Antibody Fv designs against FliT from Chitinimonas taiwanensis

The antibody covers a mostly helical face of FliT and a neighbouring loop, a surface that mixes aliphatic side chains with charged and polar ones. Structures and outcomes alike are computed, so every statement about binding is a prediction from a modelled interface.

Target sequence: MAYRDLLLSTQELQTLARQEEWDALLEALPRQQAAQQAIEAAAPNLQQMPAEQREVLVDLLQQVEAANKETMTRIAAWRAEVATILDEIDSTRANAQRLHRAYGA

Starting Fv, the first current lead: VH: EVKLEESGGGLVQPGGSMKLSCATSGFNFGPIYFDWVRQSPEKGLEWVAEIFGVLLSHATYYAESVKGRFTISRDDSKRRVYLQMNTLRAEDTGIYYCTGFDSDTFSFRYWGQGTLVTVSA VL: DVVMTQTPLSLPVSLGNQASISCRSSQSVLGSNGKNYLHWYLQKPGQSPKLLIYKASNRASGVPDRFSGSGSGTDFTLKISRVEAEDLGVYFCSQNRYFPTTFGSGTKLEIK

Co-folded model of the target and the binder:
């Protein structure tokens, strides 16, 4: 069922983000994308589902949303860490050039 | 903290149009879908329309009394829900609430304070 | 549509006494999973409705334990064991087992 595939692929991404396995995370993205496309193609008739069936679907989609949010938070933290490192490298290079011009000449 | 805030209500003549807006914020693991519920002295609380999230292709559903006249929509980037109301009738008069569905309780847990729509000659 | 019938429509009660409100649905709201998709809302004067009890008997967060819900299938009861002034307002039951969601007409709780 496409909804189960979406949950499993989403949880895989979440696990990889927790482990900071960023290359593996990028390789796993197509499976989640395929599951999402299958759900969009299926277009279920929710109006005819009684609550006990809708609740299962809603609970599953809530788990997907929660896992996606954690994954995106961890990706954002990682990008911020990389940006900080790049800024430190730029500052160190600029400071070294400034000191060299002032004292090394 | 979850917040819903409706706007756009007012006085309108029969046959007129009006668009309601609902600003939403603070949803974590929150509702997959949003609803409009209205309240009048004659009919009490009456469900009006529902819109699902992108994972369900923004599917929409309407009460029989408003089909073909009302359109629910959402803008996820602005965190807003809308209700376009056309061909308004006196019986559409009421307080319109934007509601957020809560999956843990499987019910309407989050309600705005409502916006008054009056349809009168 | 599932019709929700509440009784009484108005309930005068003395502070400290018990109040009991009935809700009946025209179809069973008991799911095949054993859960009742019946909810209670309280609308205090000048406020929007607020979830009080969900799935027949579960209190929403922050709801005092003097509120209890019971019943199954088509017949449900909300009880307030010791009514306080802050409990005044209109109580609505609602079902969402079947589309569309429907509400009872409300029971106004008043102090004698």
């Amino acid at each position: 069922m496409a909804y189960r595939d979406l949950l499993l692929s989403t949880q895989e991404l979440q696990t990889l983000a927790r482990q900071e396995e960023w290359d593996a995370l990028l390789e796993a993205l197509p499976r989640q994308q395929a599951a999402q496309q299958a759900i969009e193609a299926a277009a279920p008739n929710l109006q005819q589902m009684p609550a006990e069936q809708r609740e299962v679907l809603v609970d599953l989609l809530q788990q997907v949303e929660a896992a996606n949010k954690e994954t995106m938070t961890r990706i954002a933290a990682w990008r911020a860490e990389v940006a900080t490192i790049l800024d430190e490298i730029d500052s160190t290079r600029a400071n070294a050039q400034r000191l060299h011009r002032a004292y090394g000449a | 903290e979850v917040k819903l805030e409706e706007s756009g209500g007012g006085l309108v003549q029969p046959g007129g149009s009006m668009k309601l807006s609902c600003a939403t914020s603070g949803f974590n693991f929150g509702p997959i879908y949003f609803d409009w519920v209205r309240q009048s002295p004659e009919k009490g609380l009456e469900w009006v329309a529902e819109i699902f999230g992108v994972l369900l292709s923004h599917a929409t559903y309407y009460a029989e009394s408003v089909k073909g006249r009302f359109t629910i929509s959402r803008d996820d980037s602005k965190r807003r829900v809308y209700l376009q109301m056309n061909t308004l009738r006196a019986e559409d008069t009421g307080i319109y609430y934007c509601t957020g569905f809560d999956s843990d309780t499987f019910s309407f847990r989050y309600w705005g304070q409502g916006t008054l729509v009056t349809v009168s000659a | 549509d599932v019709v929700m019938t509440q009784t009484p429509l108005s309930l005068p009660v003395s502070l400290g006494n018990q109040a009991s409100i009935s809700c009946r649905s025209s179809q069973s709201v008991l799911g095949s999973n054993g859960k009742n998709y019946l909810h209670w809302y309280l609308q205090k004067p000048g406020q929007s409705p607020k979830l009080l009890i969900y799935k027949a008997s579960n209190r929403a967060s922050g709801v005092p334990d003097r509120f209890s819900g019971s019943g199954s299938g088509t017949d449900f009861t909300l009880k307030i064991s010791r009514v306080e002034a802050e409990d005044l307002g209109v109580y609505f039951c609602s079902q969402n087992r079947y589309f569309p969601t429907t509400f009872g007409s409300g029971t106004k709780l008043e102090i004698k």

Binder residues carry HC (heavy chain) or LC (light chain), and residues without a prefix belong to the target. Numbering runs sequentially along each chain. Each mutant is made from, and compared with, the current lead.

1. The predicted outcome of HC N28W + LC R97M is no real change in binding. In CDR-H1, HC W28 still lies against target K69 but gives up the asparagine's hydrogen bond. In CDR-L3, LC M97 loses the salt bridge to E52 and the contacts with A51, keeping a backbone hydrogen bond to R54. New packing of HC F101 on V58 may offset these losses. The lead stays.

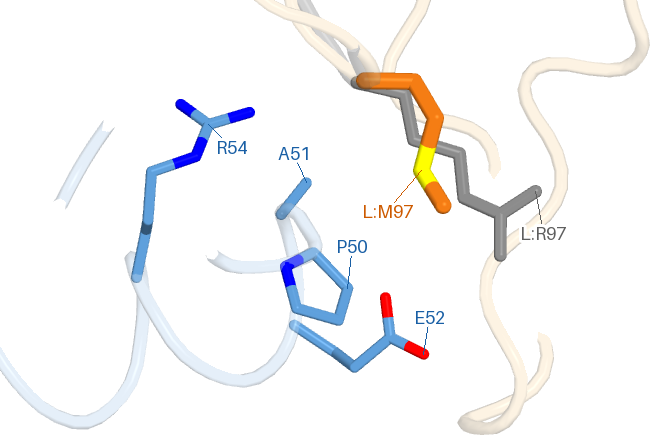
LC R97M beside target P50, A51, E52 and R54, with the old side chain gray, the new one orange and target residues blue. Dashes in these pictures mark polar contacts in a single prediction; some don't hold up in repeat predictions, and the text doesn't count them.

2. Mutant HC L55V + LC Y37L is modelled as a compromised binder and is dropped. In CDR-H2, HC V55 keeps target L61 but trades V64 for L6 and a backbone hydrogen bond to Q36. In CDR-L1, LC Y37 packs on A51 and E52 and hydrogen-bonds to E55, whereas leucine has no hydroxyl and hardly reaches the target. That loss is a plausible cause, though it is not isolated.

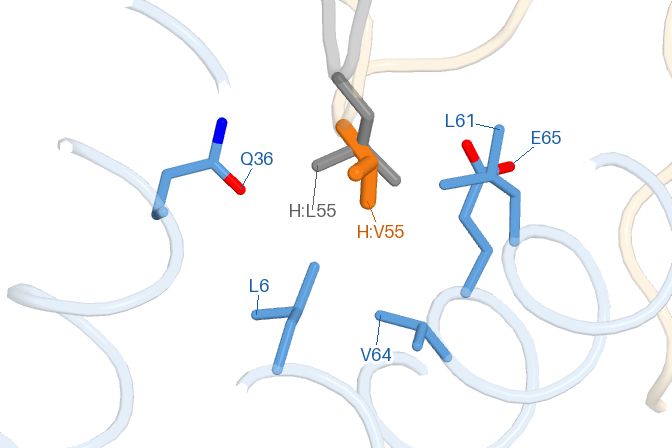
HC L55V with target L6, Q36, L61, V64 and E65.

3. HC I32F + LC Y98R is predicted to leave the complex about as stable, so the lead stays. HC I32 only grazes target Q62, and phenylalanine finds no lasting contact. LC 98 exchanges a glancing touch on P50 for one on R54. Both positions appear peripheral.

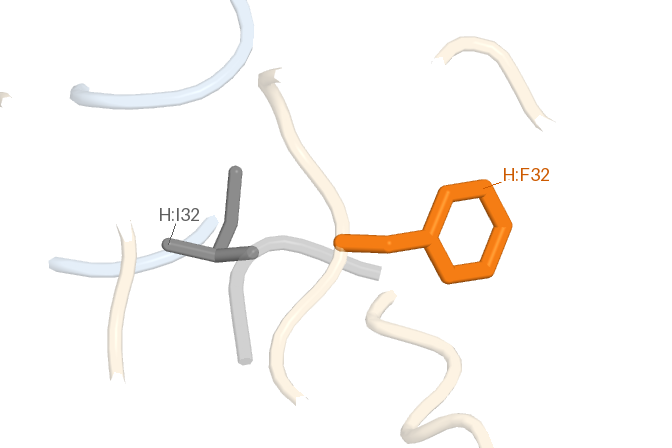
HC I32F, with the old binder laid onto the new pose and no target residue near enough to draw.

4. If HC N28Y + HC L55P + LC K55S is made, predicted binding is poorer. HC Y28 leaves target K69, and HC P55 shifts from V64 toward L6 and Q36, as valine does. In CDR-L2, serine is too short and lacks the charge to keep the LC K55 salt bridge with E55. Any of these could contribute, and none is kept.

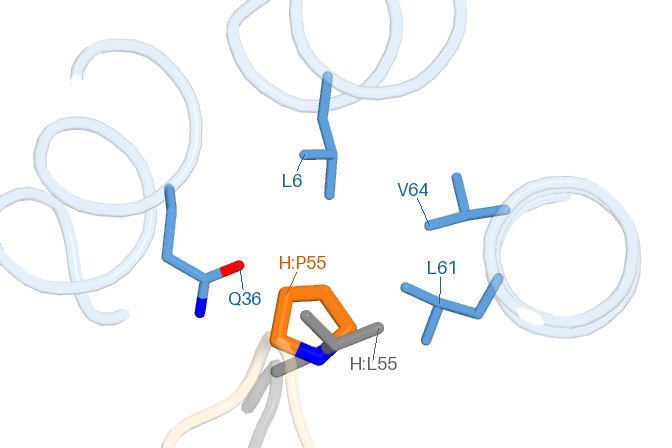
HC L55P with target L6, Q36, L61 and V64.

5. Under HC H58Y + LC R97Y, the modelled interaction is favoured, and this mutant becomes the current lead. LC Y97 replaces the salt bridge to target E52 with a hydrogen bond, packs on both A51 and E52, and keeps the backbone bond to R54. HC 58 has no lasting contact before or after, so LC Y97 is the likelier source of the gain. A ring with a polar tip seems to suit this spot.

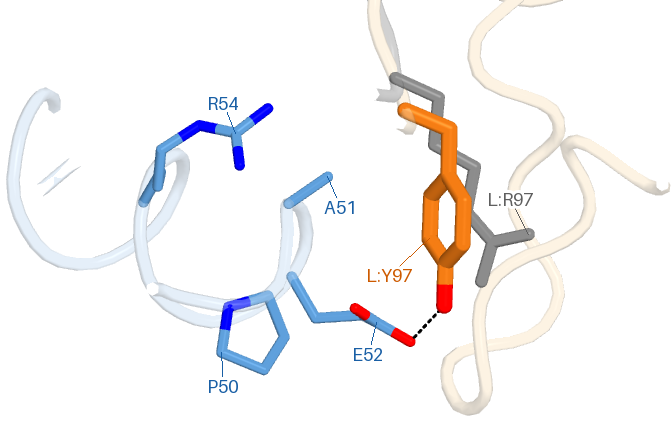
LC R97Y with target P50, A51, E52 and R54.

6. The HC Y33P + HC F101I pair is neutral for predicted affinity and is not kept. Proline gives up the tyrosine's packing on target V58, while HC 101 in CDR-H3 touches only lightly with either side chain. Elsewhere, HC L56 gains L57 and HC D104 moves away from the like-charged D59, which may compensate.

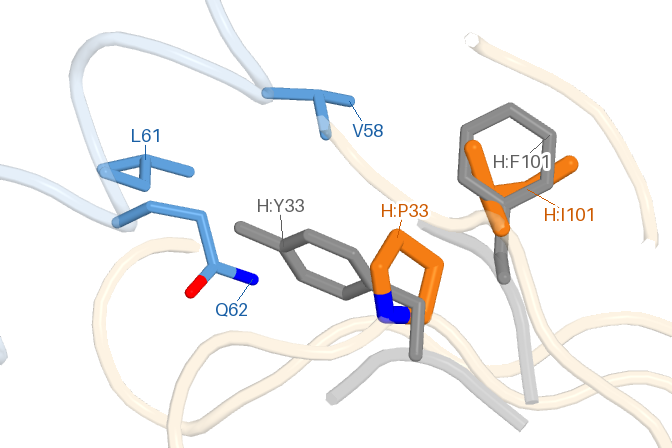
HC Y33P + HC F101I with target V58, L61 and Q62.

7. The predicted outcome of HC I32T + HC L56A + LC V29L is a loss of binding, so the lead stays. HC L56 packs on target L46 and L61, which alanine scarcely reaches. HC 32 and LC 29 have little or no contact either way. Leaving the two target leucines less covered is a plausible cost in this background.

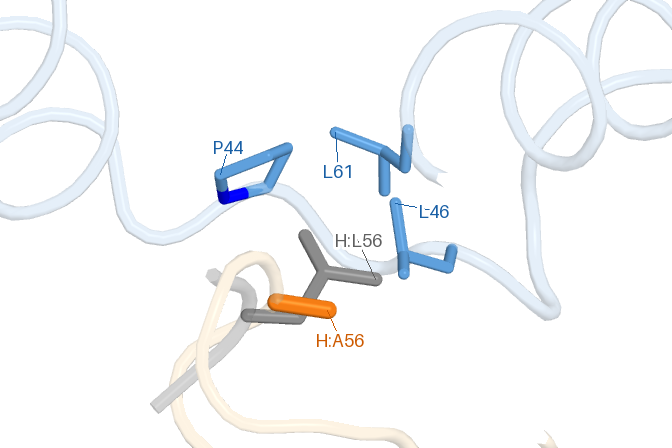
HC L56A with target P44, L46 and L61.

8. Mutant HC P31Q + HC F106V is modelled as a severely compromised binder and is dropped. HC P31 rests on target Q62 and E65; glutamine instead packs on Q62 and A66 and bonds to the Q62 backbone. In CDR-H3, HC F106 spans R54 and E55, but valine reaches only E55. Losing the ring against the arginine may matter, as may losing proline's rigidity.

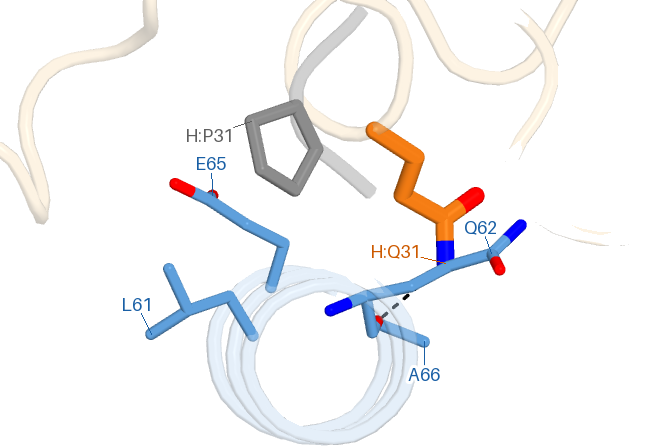
HC P31Q with target L61, Q62, E65 and A66.

9. HC P31G + LC Y37T is predicted to destabilize the complex and is not kept. Glycine has no side chain to pack on target Q62 and E65. LC T37 loses the tyrosine's packing on A51 and E55 and its hydrogen bond to E55. Threonine has a hydroxyl too, but presumably holds it too far away.

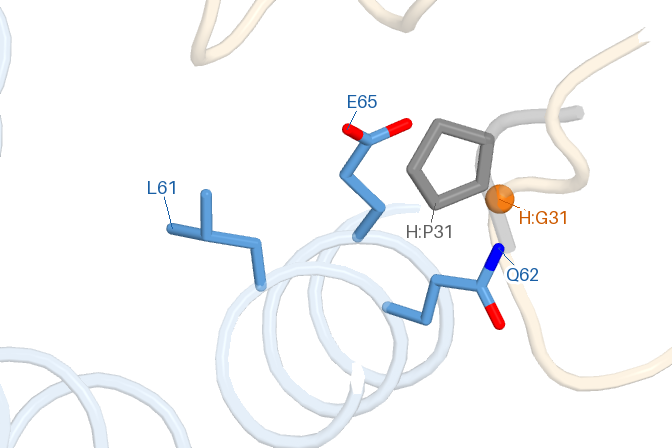
HC P31G with target L61, Q62 and E65.

10. If HC Y33V + HC F52W + HC L56A is made, predicted binding is better, and this becomes the current lead. In CDR-H2, HC F52 packs only on target L46, while tryptophan covers L46, L57, V58 and L61. HC V33 lets go of V58, and HC A56 largely releases L46 and L61. The indole appears to take over both jobs, perhaps using room freed by its smaller neighbours. That could explain why HC L56A fares differently here than in mutant 7.

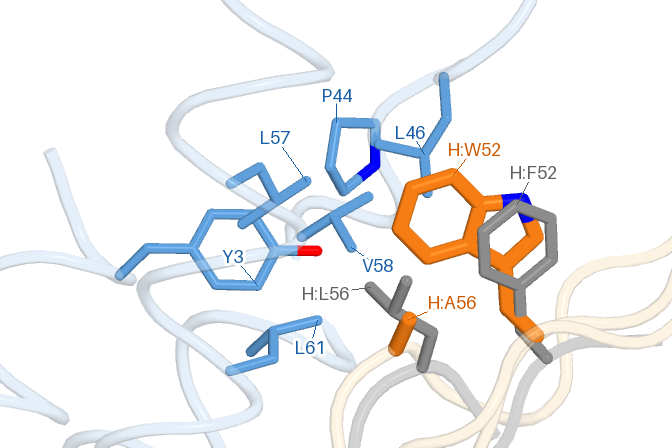
HC F52W + HC L56A with target Y3, P44, L46, L57, V58 and L61.

11. Under HC I32T + LC F99S, the modelled interaction is favoured, making this the current lead. In CDR-L3, LC S99 keeps the phenylalanine's packing on target Q47 and adds a hydrogen bond to its backbone. A small hydroxyl suits the exposed backbone of a loop. HC 32 still only brushes Q62, so the serine is the more likely contributor.

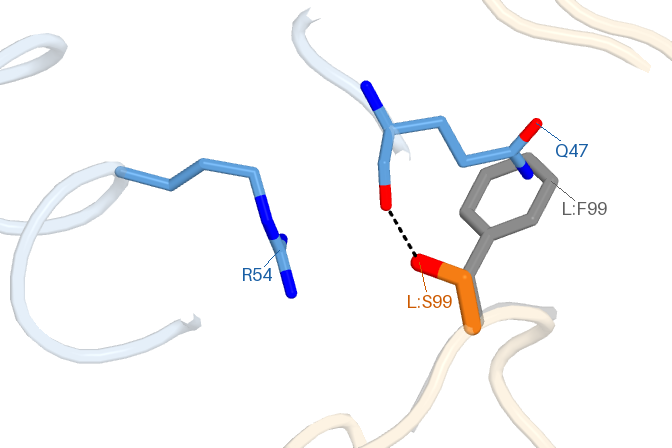
LC F99S with target Q47 and R54.

12. The HC A56T + HC F106Y pair is neutral for predicted affinity, and the lead stays. HC T56 firms up light contacts with target Y3 and L46, to no evident benefit. HC Y106 packs on R54 and E55 just as phenylalanine does, suggesting that the ring is what counts.

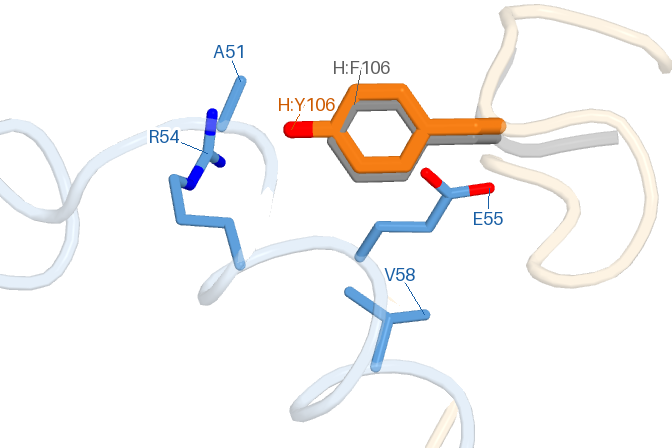
HC F106Y with target A51, R54, E55 and V58.

13. The predicted outcome of LC G31L + LC N33R is a loss of binding, and both are dropped. LC L31 gains packing on target E52, but LC R33 loses the asparagine's contact there and forms no salt bridge. The hydrogen bonds from LC S32 and LC Y97 to E52 also vanish. Bulkier residues probably disturb the fit of CDR-L1 around this glutamate.

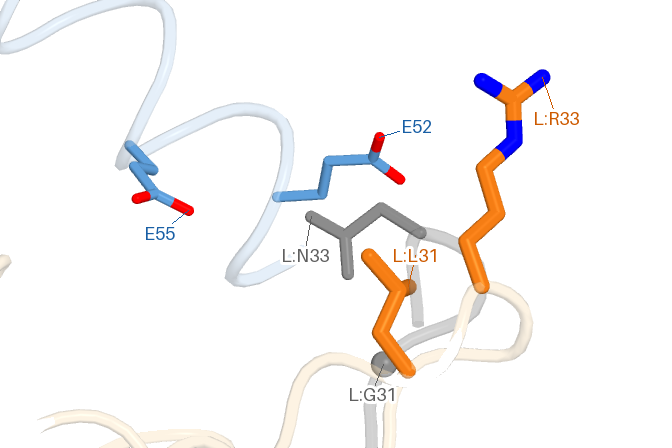
LC G31L + LC N33R with target E52 and E55.

14. Mutant HC F106W + LC G31H + LC S32V is modelled as a severely compromised binder and is dropped. It cannot be placed reliably on the target, so its contacts are unknown. Valine lacks the hydroxyl that LC S32 offers to E52, and the two larger rings may crowd the interface, but these are conjectures.

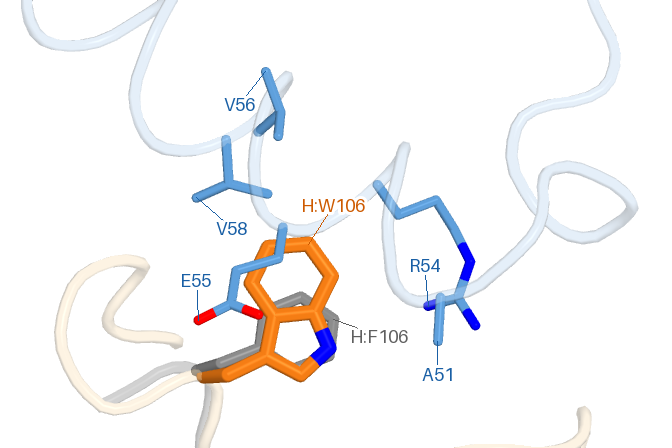
HC F106W laid onto the earlier design's pose, with target A51, R54, E55, V56 and V58.

15. HC A59M + LC N96Q + LC S99Y is predicted to destabilize the complex, so the lead stays. HC 59 and LC 96 make only faint contacts before and after. LC Y99 packs on target Q47 and R54 but loses the hydrogen bond to the Q47 backbone. Together with mutant 11, this suggests that serine suits the position better than an aromatic ring.

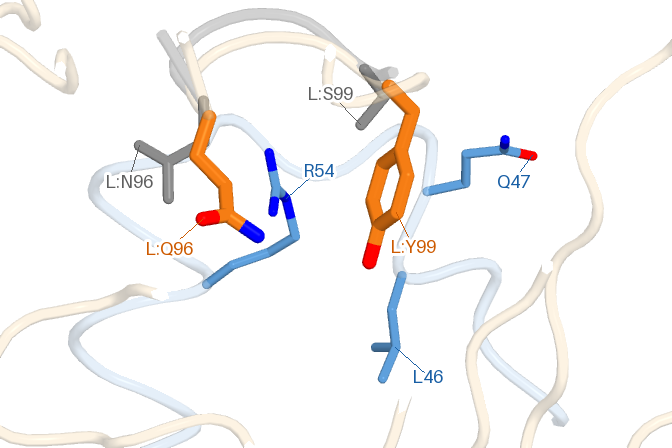
LC S99Y + LC N96Q with target L46, Q47 and R54.

16. If HC N28Y + HC T32S is made, predicted binding is poorer, and neither is kept. HC Y28 loses the hydrogen bond to target K69, yet packs on E65, A66 and K69 and bonds to the backbone of the first two. HC S32 gives up only a faint touch on Q62. The contacts do not readily explain the decline.

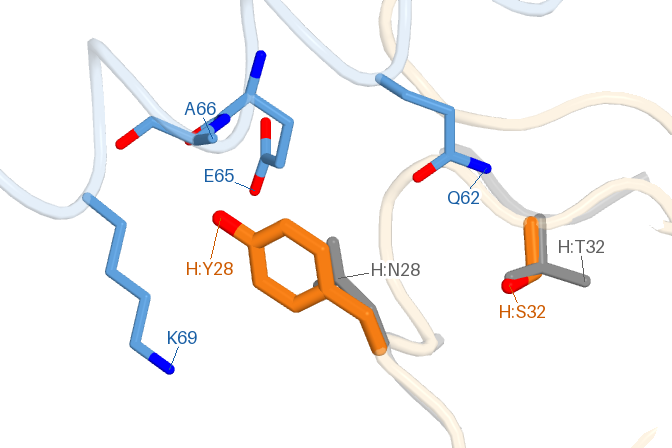
HC N28Y + HC T32S with target Q62, E65, A66 and K69.

17. Under HC L55Q + LC S32T + LC Y97N, the modelled interaction is essentially unaffected, and the lead stays. HC Q55 leaves target L61 but keeps V64, adding packing on L6 and hydrogen bonds to Q36 and E65. LC T32 retains one of serine's two bonds to E52. LC N97 loses A51 and E52 while gaining a backbone bond to R54. Gains and losses may cancel.

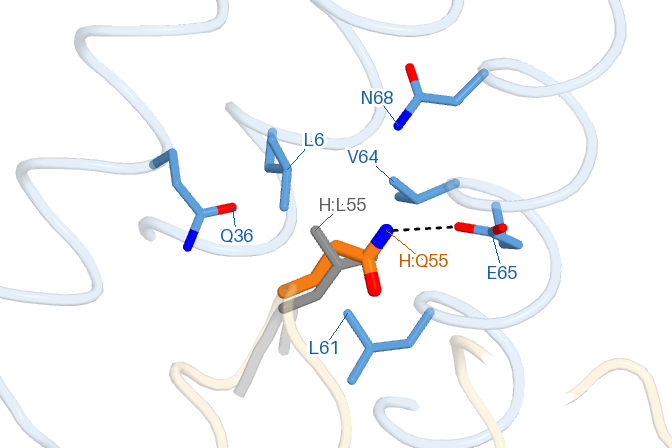
HC L55Q with target L6, Q36, L61, V64, E65 and N68.

The best design is mutant 11, which carries HC I32T + HC Y33V + HC F52W + HC L56A + HC H58Y + LC R97Y + LC F99S. It is predicted to bind far better than the start, with a confidently modelled interface.

Final Fv: VH: EVKLEESGGGLVQPGGSMKLSCATSGFNFGPTVFDWVRQSPEKGLEWVAEIWGVLASYATYYAESVKGRFTISRDDSKRRVYLQMNTLRAEDTGIYYCTGFDSDTFSFRYWGQGTLVTVSA VL: DVVMTQTPLSLPVSLGNQASISCRSSQSVLGSNGKNYLHWYLQKPGQSPKLLIYKASNRASGVPDRFSGSGSGTDFTLKISRVEAEDLGVYFCSQNYYSPTTFGSGTKLEIK

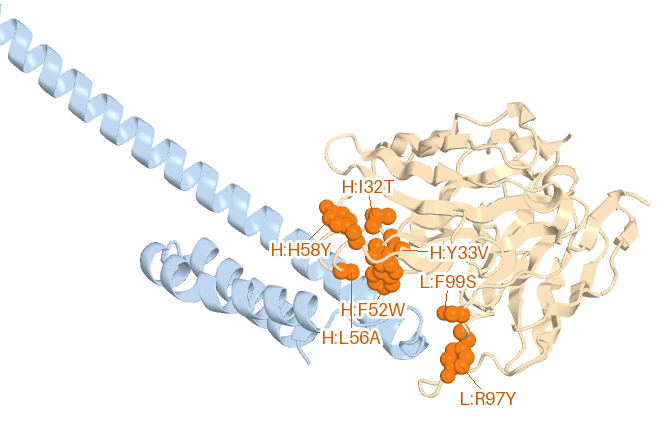
The whole final complex, with the target pale blue, the binder pale orange and side chains that differ from the start as orange spheres.

Because replacements always come in groups, the preferences at single positions are inferences. On the hydrophobic patch of target L46, L57, V58 and L61, the predictions favour a broad aromatic, HC W52, with small neighbours at HC 33 and HC 56. Beside it, HC 55 does best with enough reach for V64, as leucine or glutamine. At the target loop, they favour LC S99 bonding to the Q47 backbone, alongside the retained HC Y61 on L46.

Around target E52 and E55, the predictions favour well-placed hydrogen-bond donors: LC S32 and LC Y97 for E52, and LC Y37 for E55, which also pairs with LC K35 and LC K55. A salt bridge to E52 appears dispensable. Phenylalanine or tyrosine at HC 106 covers R54 and E55, while HC P31 and HC N28 hold the far end, from Q62 to K69.

The predictions disfavour mutants that shorten LC Y37, add bulk at LC 31 to 33, or replace HC P31. The same goes for valine or tryptophan at HC 106, valine or proline at HC 55, tyrosine at HC 28, and trimming HC L56 with nothing else to cover the target leucines.